A leucine at the end of a beta strand, just ahead of a proline, is the landmark of this site on ribosome-binding factor A from Candidatus Vogelbacteria. Around it lie neighboring strands, a loop and helices bearing charged side chains. Every structure and every effect on binding described here is computed, not measured.

The target: MPDLHHHRLERSLTELVAKFINQEASTQSLVTVTRLKLSEDQYHADIYISVLPEAEERAALAFVKNHLSELRDYVKKQANFRSLPHFTVDLDYEEKARQMGS

The starting minibinder: MLSEKEVAKELIKILSEFLEIISRDLRSEEGKEKAKQLIKRLEELEASSGNSYEVRMIRIFMANLAEEILNSGDEEGPKKNLQKAIKFLKSN

Computed backbone of the complex, before any changes:
Amino acid sequence: MPDLHHHRLERSLTELVAKFINQEASTQSLVTVTRLKLSEDQYHADIYISVLPEAEERAALAFVKNHLSELRDYVKKQANFRSLPHFTVDLDYEEKARQMGS
Amino acid sequence: MLSEKEVAKELIKILSEFLEIISRDLRSEEGKEKAKQLIKRLEELEASSGNSYEVRMIRIFMANLAEEILNSGDEEGPKKNLQKAIKFLKSN
């Protein structure tokens, strides 16, 4: 059976994470959350971002990594979660490969 | 086909129109339909620009802002983020 609750939670987390990043990120770059993968046990959520311009990718990634605890607090305040996943973040290399490798 | 300058100008136009929709009422049926048309314009621009990575990323960015407004009702954050994106495109 499809797990619609799992997918709905992934979408909700994606929206909250995107909102946090857009409020806090530098004016030097545009950062888009292109994918979030919530583990099956829901204890881990892998955030994938894409950044424009490409030259700002390292700075944007470092910013999000350095603010993961603040992100967790933000998500907790915005929704009534009792058990939040632990977040990680990386660049969305699959999206870049998909664009180039078609 | 389209130059980088032409693409940037069209992106700015589309995002500015989206900002106007948010300011009027994105949650109305008219606002939702106009937003869908802007997404379609971004898809067409993506194709006309040789499948530009930048256009695709802006399309996802705009879609995420639309979802945030429709699900939460908070328009102020999305408006500021959209203005940031427009400013970024104008300065680059």

The binder meets the target mainly through its third and fourth helices. Its Tyr53, Glu54, Met57 and Phe88 surround that leucine, the target's Leu52. All mutations are in the binder, and each mutant is built from and compared with the reference, the best design so far.

## Mutant 1: Two aromatics and an amide

Y53S/N81L/F88S is predicted to have lower affinity than the reference. In the reference, Tyr53 and Phe88 both lie against the target's Leu52, and Asn81 meets its Asn22. The mutant cannot be placed reliably on the target. Small serines probably leave the leucine poorly covered, though the three changes cannot be separated.

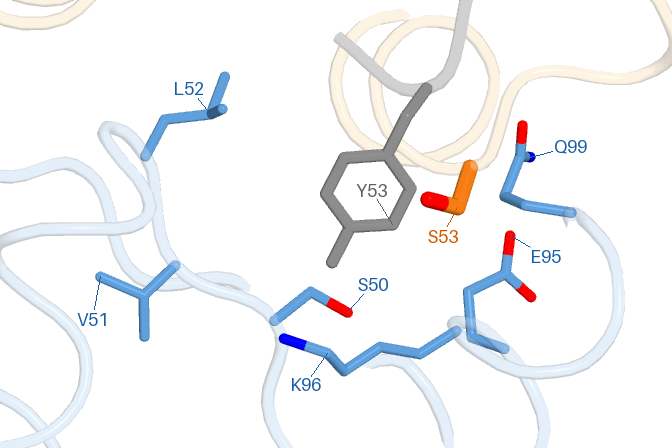
Y53S near the target's Ser50, Leu52 and Glu95, with the old side chain gray, the new one orange and target residues blue. In every panel, a dashed line is a polar contact in that particular model; the description keeps to bonds found in a majority of the models.

## Mutant 2: Shorter polar side chains

Between the reference and N51S/E54D/E67D, neither is the better predicted binder. Asp54 still reaches the target's Leu52. Ser51 gives up a backbone hydrogen bond to the target's Gln99, Asp67 drifts out of contact, and the binder's Tyr53 loses its hydrogen bond to the target's Ser50. These contacts appear dispensable here.

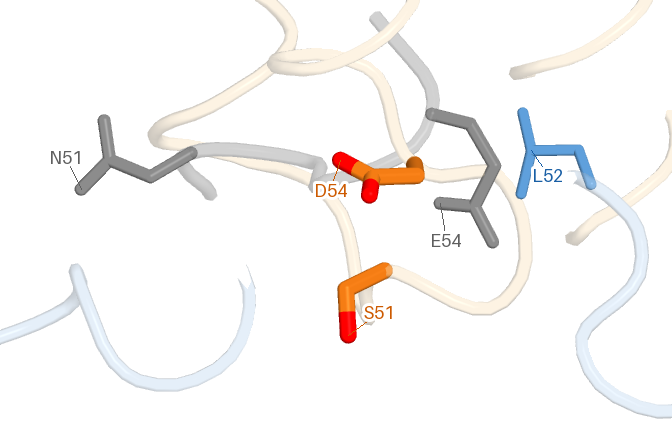
E54D and N51S, shown with the target's Leu52.

## Mutant 3: A longer amide

The modelled interaction benefits from N64Q. Like the asparagine, this helix 3 glutamine hydrogen bonds to the backbone of the target's Val33, while the binder's Tyr53 gains contact with the target's Ser50. An extra methylene may let the amide reach the strand more comfortably, but the contacts say little about why. This becomes the reference.

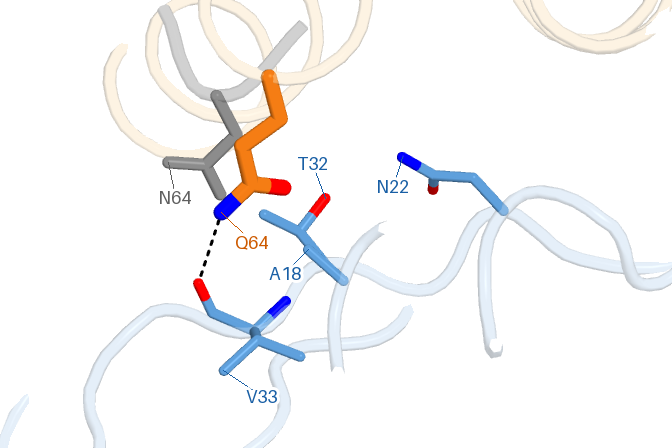
N64Q among the target's Ala18, Asn22, Thr32 and Val33.

## Mutant 4: Replacing two positive charges

R56H/N81Q/K84T makes a worse predicted binder. His56 only grazes the target's Glu95, where arginine formed a salt bridge. Gln81 still hydrogen bonds to the target's Asn22, but Thr84 lacks the lysine's bonds to the backbone of the target's Ser26 and Ser29. Shorter reach on both helices may be the cost, with no single mutation identifiably responsible.

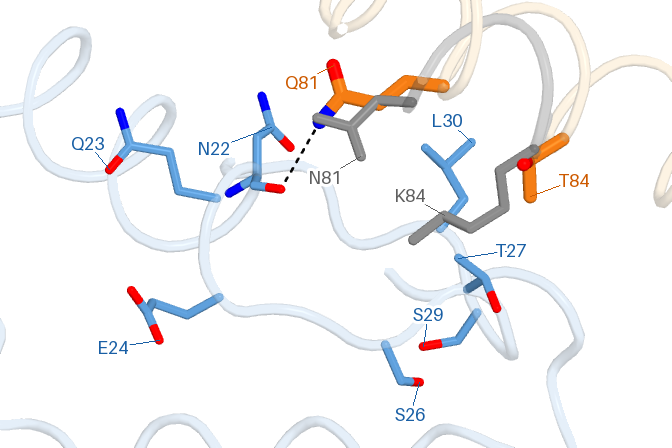
K84T and N81Q beside the target's Asn22, Ser26, Thr27 and Ser29.

## Mutant 5: Moving an aromatic ring

With M57Y/F88L/N51H, predicted affinity holds at the reference level. Tyr57 keeps the methionine's contacts with the target's Ser50, Val51 and Leu52, and adds hydrogen bonds to Thr32 and the Leu30 backbone. Leu88 stays on the target's Leu30 and Pro53 but leaves Leu52, and His51 has no lasting partner. Gains and losses may cancel, helped by the binder's Ile60 slipping off the target's Thr32.

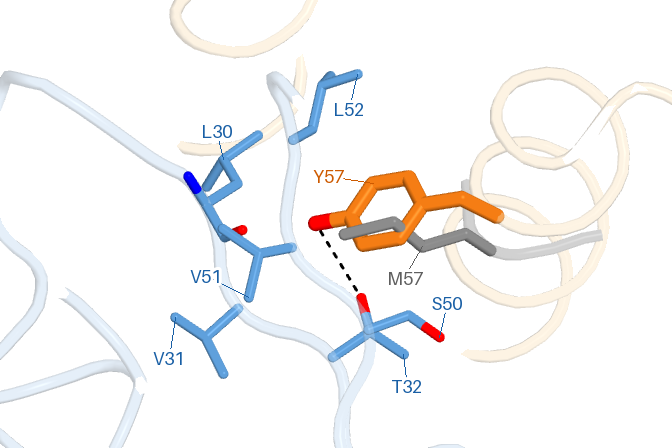
M57Y against the target's Leu30, Thr32, Ser50 and Leu52.

## Mutant 6: From amide to acid

Neither N71D nor the reference comes out ahead in the prediction. Asn71, late in helix 3, only brushes the target's Glu15, and aspartate puts a like charge beside it. Water may screen the repulsion at this edge. The binder's Lys84 also loses its hydrogen bonds to the target's loop, at no evident cost.

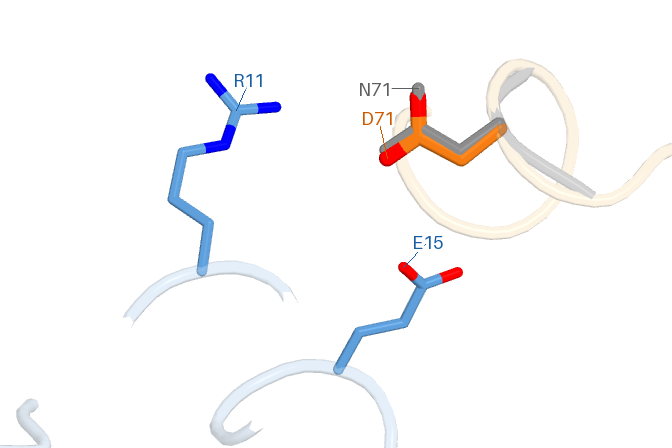
N71D near the target's Arg11 and Glu15, with the old binder overlaid on the new pose.

## Mutant 7: Proline, alanine and arginine

The predicted interaction suffers with S52P/I60A/K80R. In the reference, Ile60 rests on the target's Thr32 and Thr34, while Ser52 and Lys80 have little or no contact. The mutant finds no convincing placement. Alanine could leave a gap over the threonines, although proline may also disturb the loop entering helix 3.

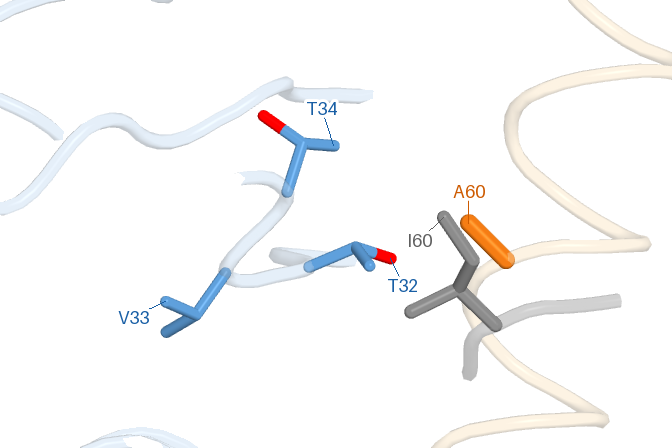
I60A opposite the target's Thr32, Val33 and Thr34.

## Mutant 8: Along helix 3

E54Y/M57Q/N71Y gives weaker predicted binding. Glu54 and Met57 both touch the target's Leu52 in the reference, with Asn71 far off near its Glu15. The mutant's position is too uncertain to read new contacts. Polar glutamine may cover the strands less well than methionine or tyrosine, or the added rings may crowd the interface.

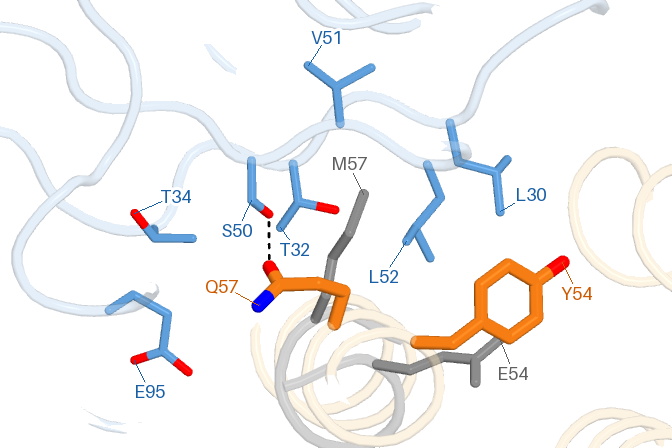
M57Q and E54Y near the target's Thr32, Ser50, Val51 and Leu52.

## Mutant 9: Two aliphatic substitutions

For R56L/I58V, predicted affinity rises far above the reference. Arg56 formed a salt bridge with the target's Glu95 but also sat near its positive Arg98. Leucine keeps contact with Glu95 and removes that likely repulsion. Val58, like isoleucine, only skims the target's Leu30. Farther away, the binder's Gln64 gains a hydrogen bond to the target's Asn22, and its Lys84 and Lys87 settle against the target's Ala25 and Thr27. This is the new reference.

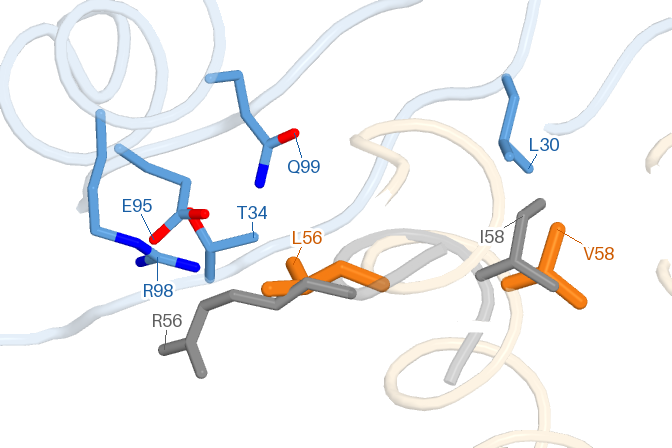
R56L and I58V with the target's Leu30, Thr34, Glu95 and Arg98.

## Mutant 10: Position 56 alone

Of the reference and L56R, the reference is by far the better predicted binder. The salt bridge to the target's Glu95 returns, as does the proximity to Arg98, and the binder's Gln64 loses its bond to the target's Asn22. Because Val58 stays, this isolates the leucine's value. A salt bridge apparently need not pay when its charge has an unfriendly neighbor.

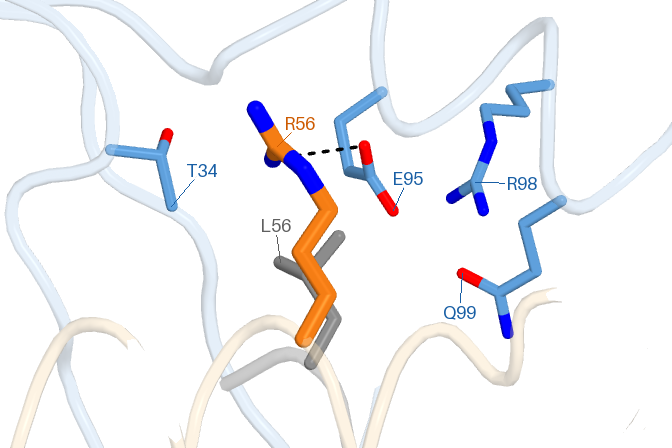
L56R beside the target's Glu95 and Arg98.

## Mutant 11: The start of helix 3

The modelled interaction suffers badly with S52L/Y53A/I60Q. In the reference, Tyr53 spans the target's Ser50, Leu52, Glu95 and Gln99, Ile60 covers its threonines, and Ser52 is marginal. No dependable arrangement emerges for the mutant. Alanine cannot span that distance, and glutamine is a more polar cover for the strand, so either could contribute.

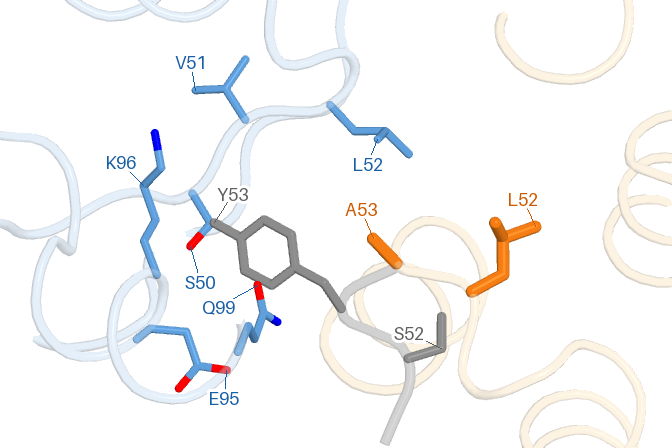
Y53A and S52L near the target's Ser50, Leu52, Glu95 and Gln99.

## Mutant 12: A pair of opposite charges

L56R/N71D is a much worse binder in the prediction. Arg56 again sits near both Glu95 and Arg98 of the target, and Asp71 near its Glu15. A new salt bridge from the binder's Glu67 to the target's Arg11 does not compensate. Given the single mutants, arginine is the likely cause.

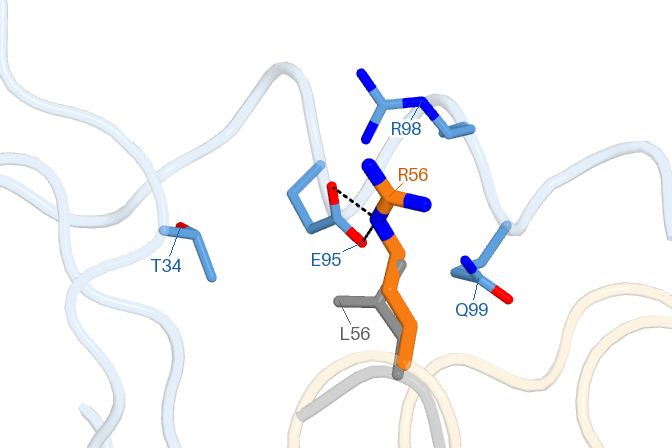
L56R with the target's Thr34, Glu95, Arg98 and Gln99.

## Mutant 13: From ring to branch

F61L retains the reference's predicted affinity. Phe61, midway along helix 3, lies against the target's Asn22, Ala25 and Leu30, whereas leucine makes only glancing contacts. The binder's Asn81 moves against Asn22, perhaps making up the difference. The ring seems optional, and the reference stands.

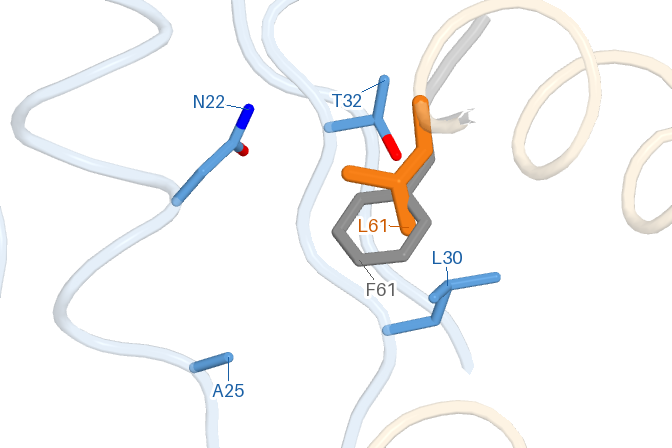
F61L among the target's Asn22, Ala25, Leu30 and Thr32.

## Mutant 14: Three amides

Between Q64N/N81Q/F88Q and the reference, the prediction strongly favors the reference. There, Gln64 links the target's Asn22 and Val33, Asn81 bonds to the Asn22 backbone, and Phe88 covers the target from Thr27 to Leu30, plus Leu52 and Pro53. The mutant has no trustworthy pose. Losing that broad nonpolar cover plausibly adds to the cost of shortening Gln64.

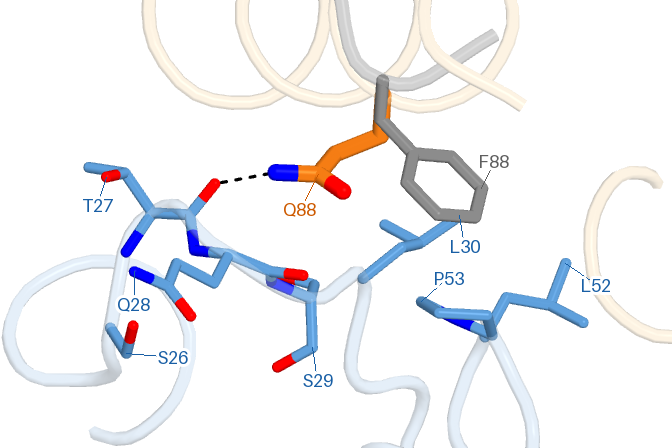
F88Q beside the target's Thr27, Leu30, Leu52 and Pro53.

## Mutant 15: Both ends of helix 3

The predicted interaction benefits from Y53R/N71D/S72L. Arg53 trades the tyrosine's hydrogen bond to the target's Ser50 for one to the Val51 backbone, and forms salt bridges with the target's Glu57 and Glu95. Where serine hardly reached, Leu72 nestles against the target's Glu15, Leu16 and Lys19. Nearby, the binder's Asp74 pairs with Lys19, while Asp71 adjoins Glu15. N71D was neutral earlier, so the gain probably comes from arginine, leucine or both. This mutant takes over as the reference.

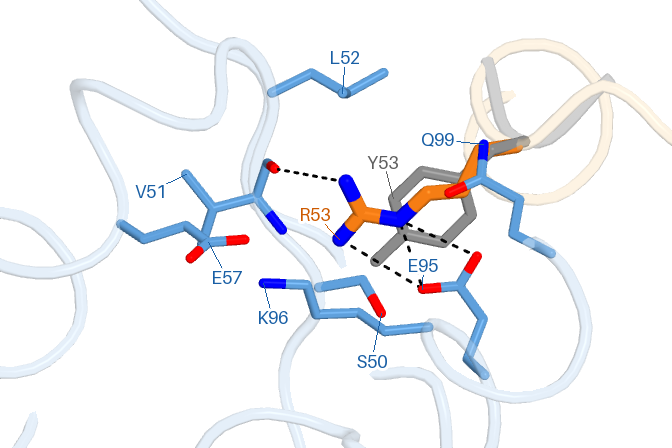
Y53R with the target's Val51, Glu57, Glu95 and Gln99.

## Mutant 16: The loop and the helix center

S52P/F61Y/Q64N is predicted to bind less well. Position 52 remains out of contact, and Tyr61 shifts from the target's Asn22 to Leu30 and Thr32. Asn64 keeps the glutamine's contacts with the target's Ala18 and Val33, but the binder's Glu68 loses its hydrogen bond to Asn22. The result fits the earlier preference for Gln64 without isolating it.

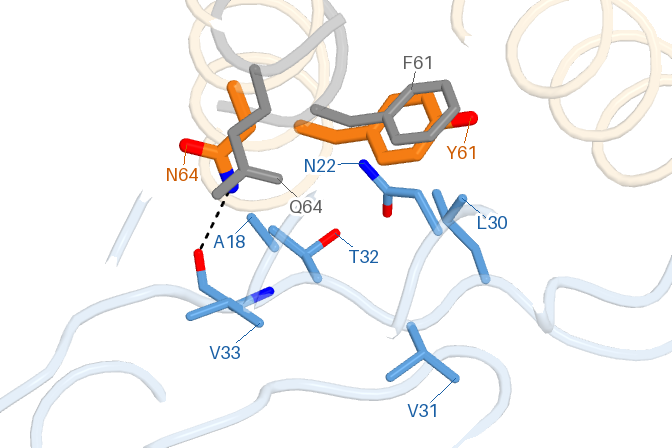
Q64N and F61Y near the target's Ala18, Asn22, Leu30, Thr32 and Val33.

## Mutant 17: A hydroxyl added, an acid removed

Predicted affinity stays level with F61Y/E67A. Tyr61 touches the target's Asn22 and adds Leu30. Ala67 keeps contact with the target's Glu15 without the glutamate's like charge, yet there is no net gain. Tyrosine seems tolerable at 61, pointing toward the other mutations in the previous mutant. The reference is unchanged.

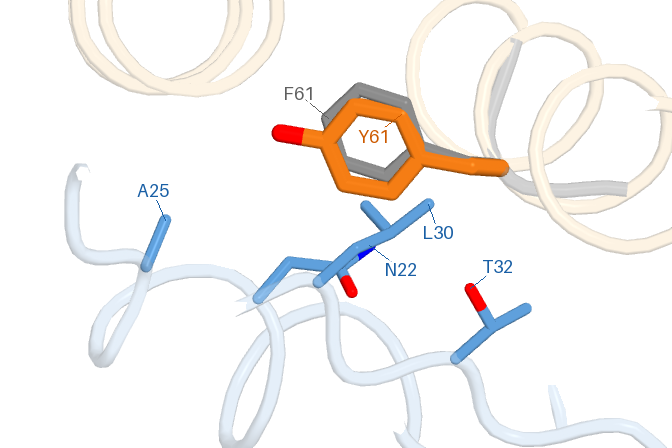
F61Y among the target's Asn22, Ala25, Leu30 and Thr32.

## Mutant 18: Helices 1 and 4

Of the reference and K9E/N81S/A85V, the mutant is the better predicted binder. Val85 reaches the target's Leu30, which alanine did not steadily touch, and Ser81 preserves the hydrogen bond to the target's Asn22 backbone. Position 9 stays away from the interface, while the binder's Arg53 gains contact with the target's Leu52 and Lys96. Fuller nonpolar packing is a plausible explanation, though valine is never tested alone. These mutations are kept.

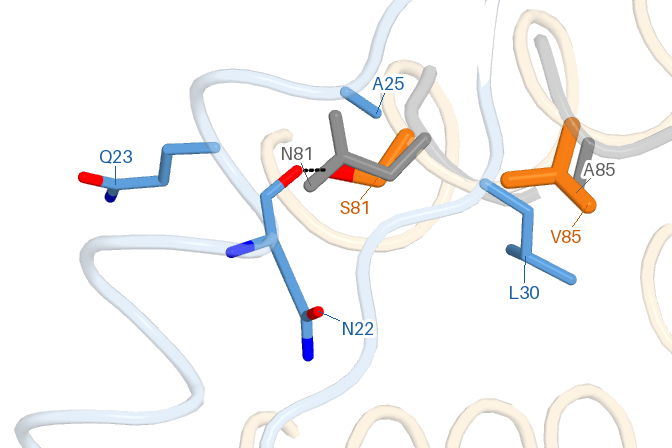
N81S and A85V beside the target's Asn22, Ala25 and Leu30.

## What the target asks of a binder

The best design is mutant 18, with a confidently modelled interface and far better predicted binding than the start. It carries K9E/Y53R/R56L/I58V/N64Q/N71D/S72L/N81S/A85V.

Its sequence: MLSEKEVAEELIKILSEFLEIISRDLRSEEGKEKAKQLIKRLEELEASSGNSREVLMVRIFMAQLAEEILDLGDEEGPKKSLQKVIKFLKSN

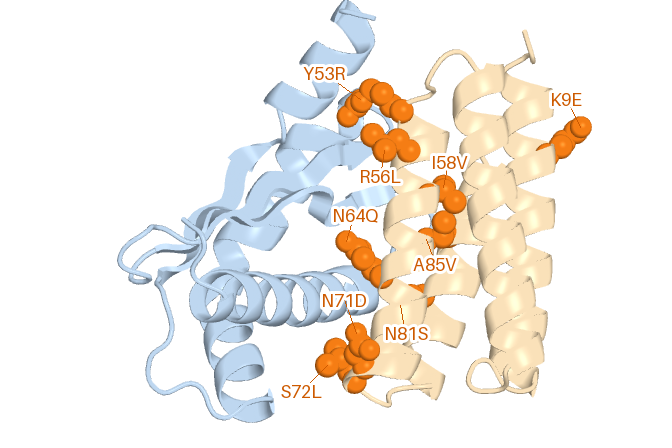
The final complex, with the target pale blue, the binder pale orange and side chains that differ from the start as orange spheres.

The predictions favor a nonpolar center over the target's Leu30, Thr32, Leu52 and Pro53, supplied by the binder's Met57, Ile60, Val85 and Phe88. Tyr57 with Leu88 is tolerated, but every mutant with a small or polar aliphatic replacement at 57, 60 or 88 fares worse, always alongside other changes.

The clearest individual preferences are leucine over arginine at binder position 56, near the target's Glu95 and Arg98, and glutamine over asparagine at 64, facing its Asn22 and the Val33 backbone. Evidence from combined mutations also favors a long side chain at 53, notably arginine reaching Glu95, and leucine at 72 against the target's Leu16 and Lys19. A small polar residue at 81 can keep the backbone bond to Asn22, and binder positions 51, 61, 67 and 71 appear more forgiving.

The models argue against stripping bulk from around the target's Leu52, and against placing a positive charge at binder position 56 for the sake of a salt bridge.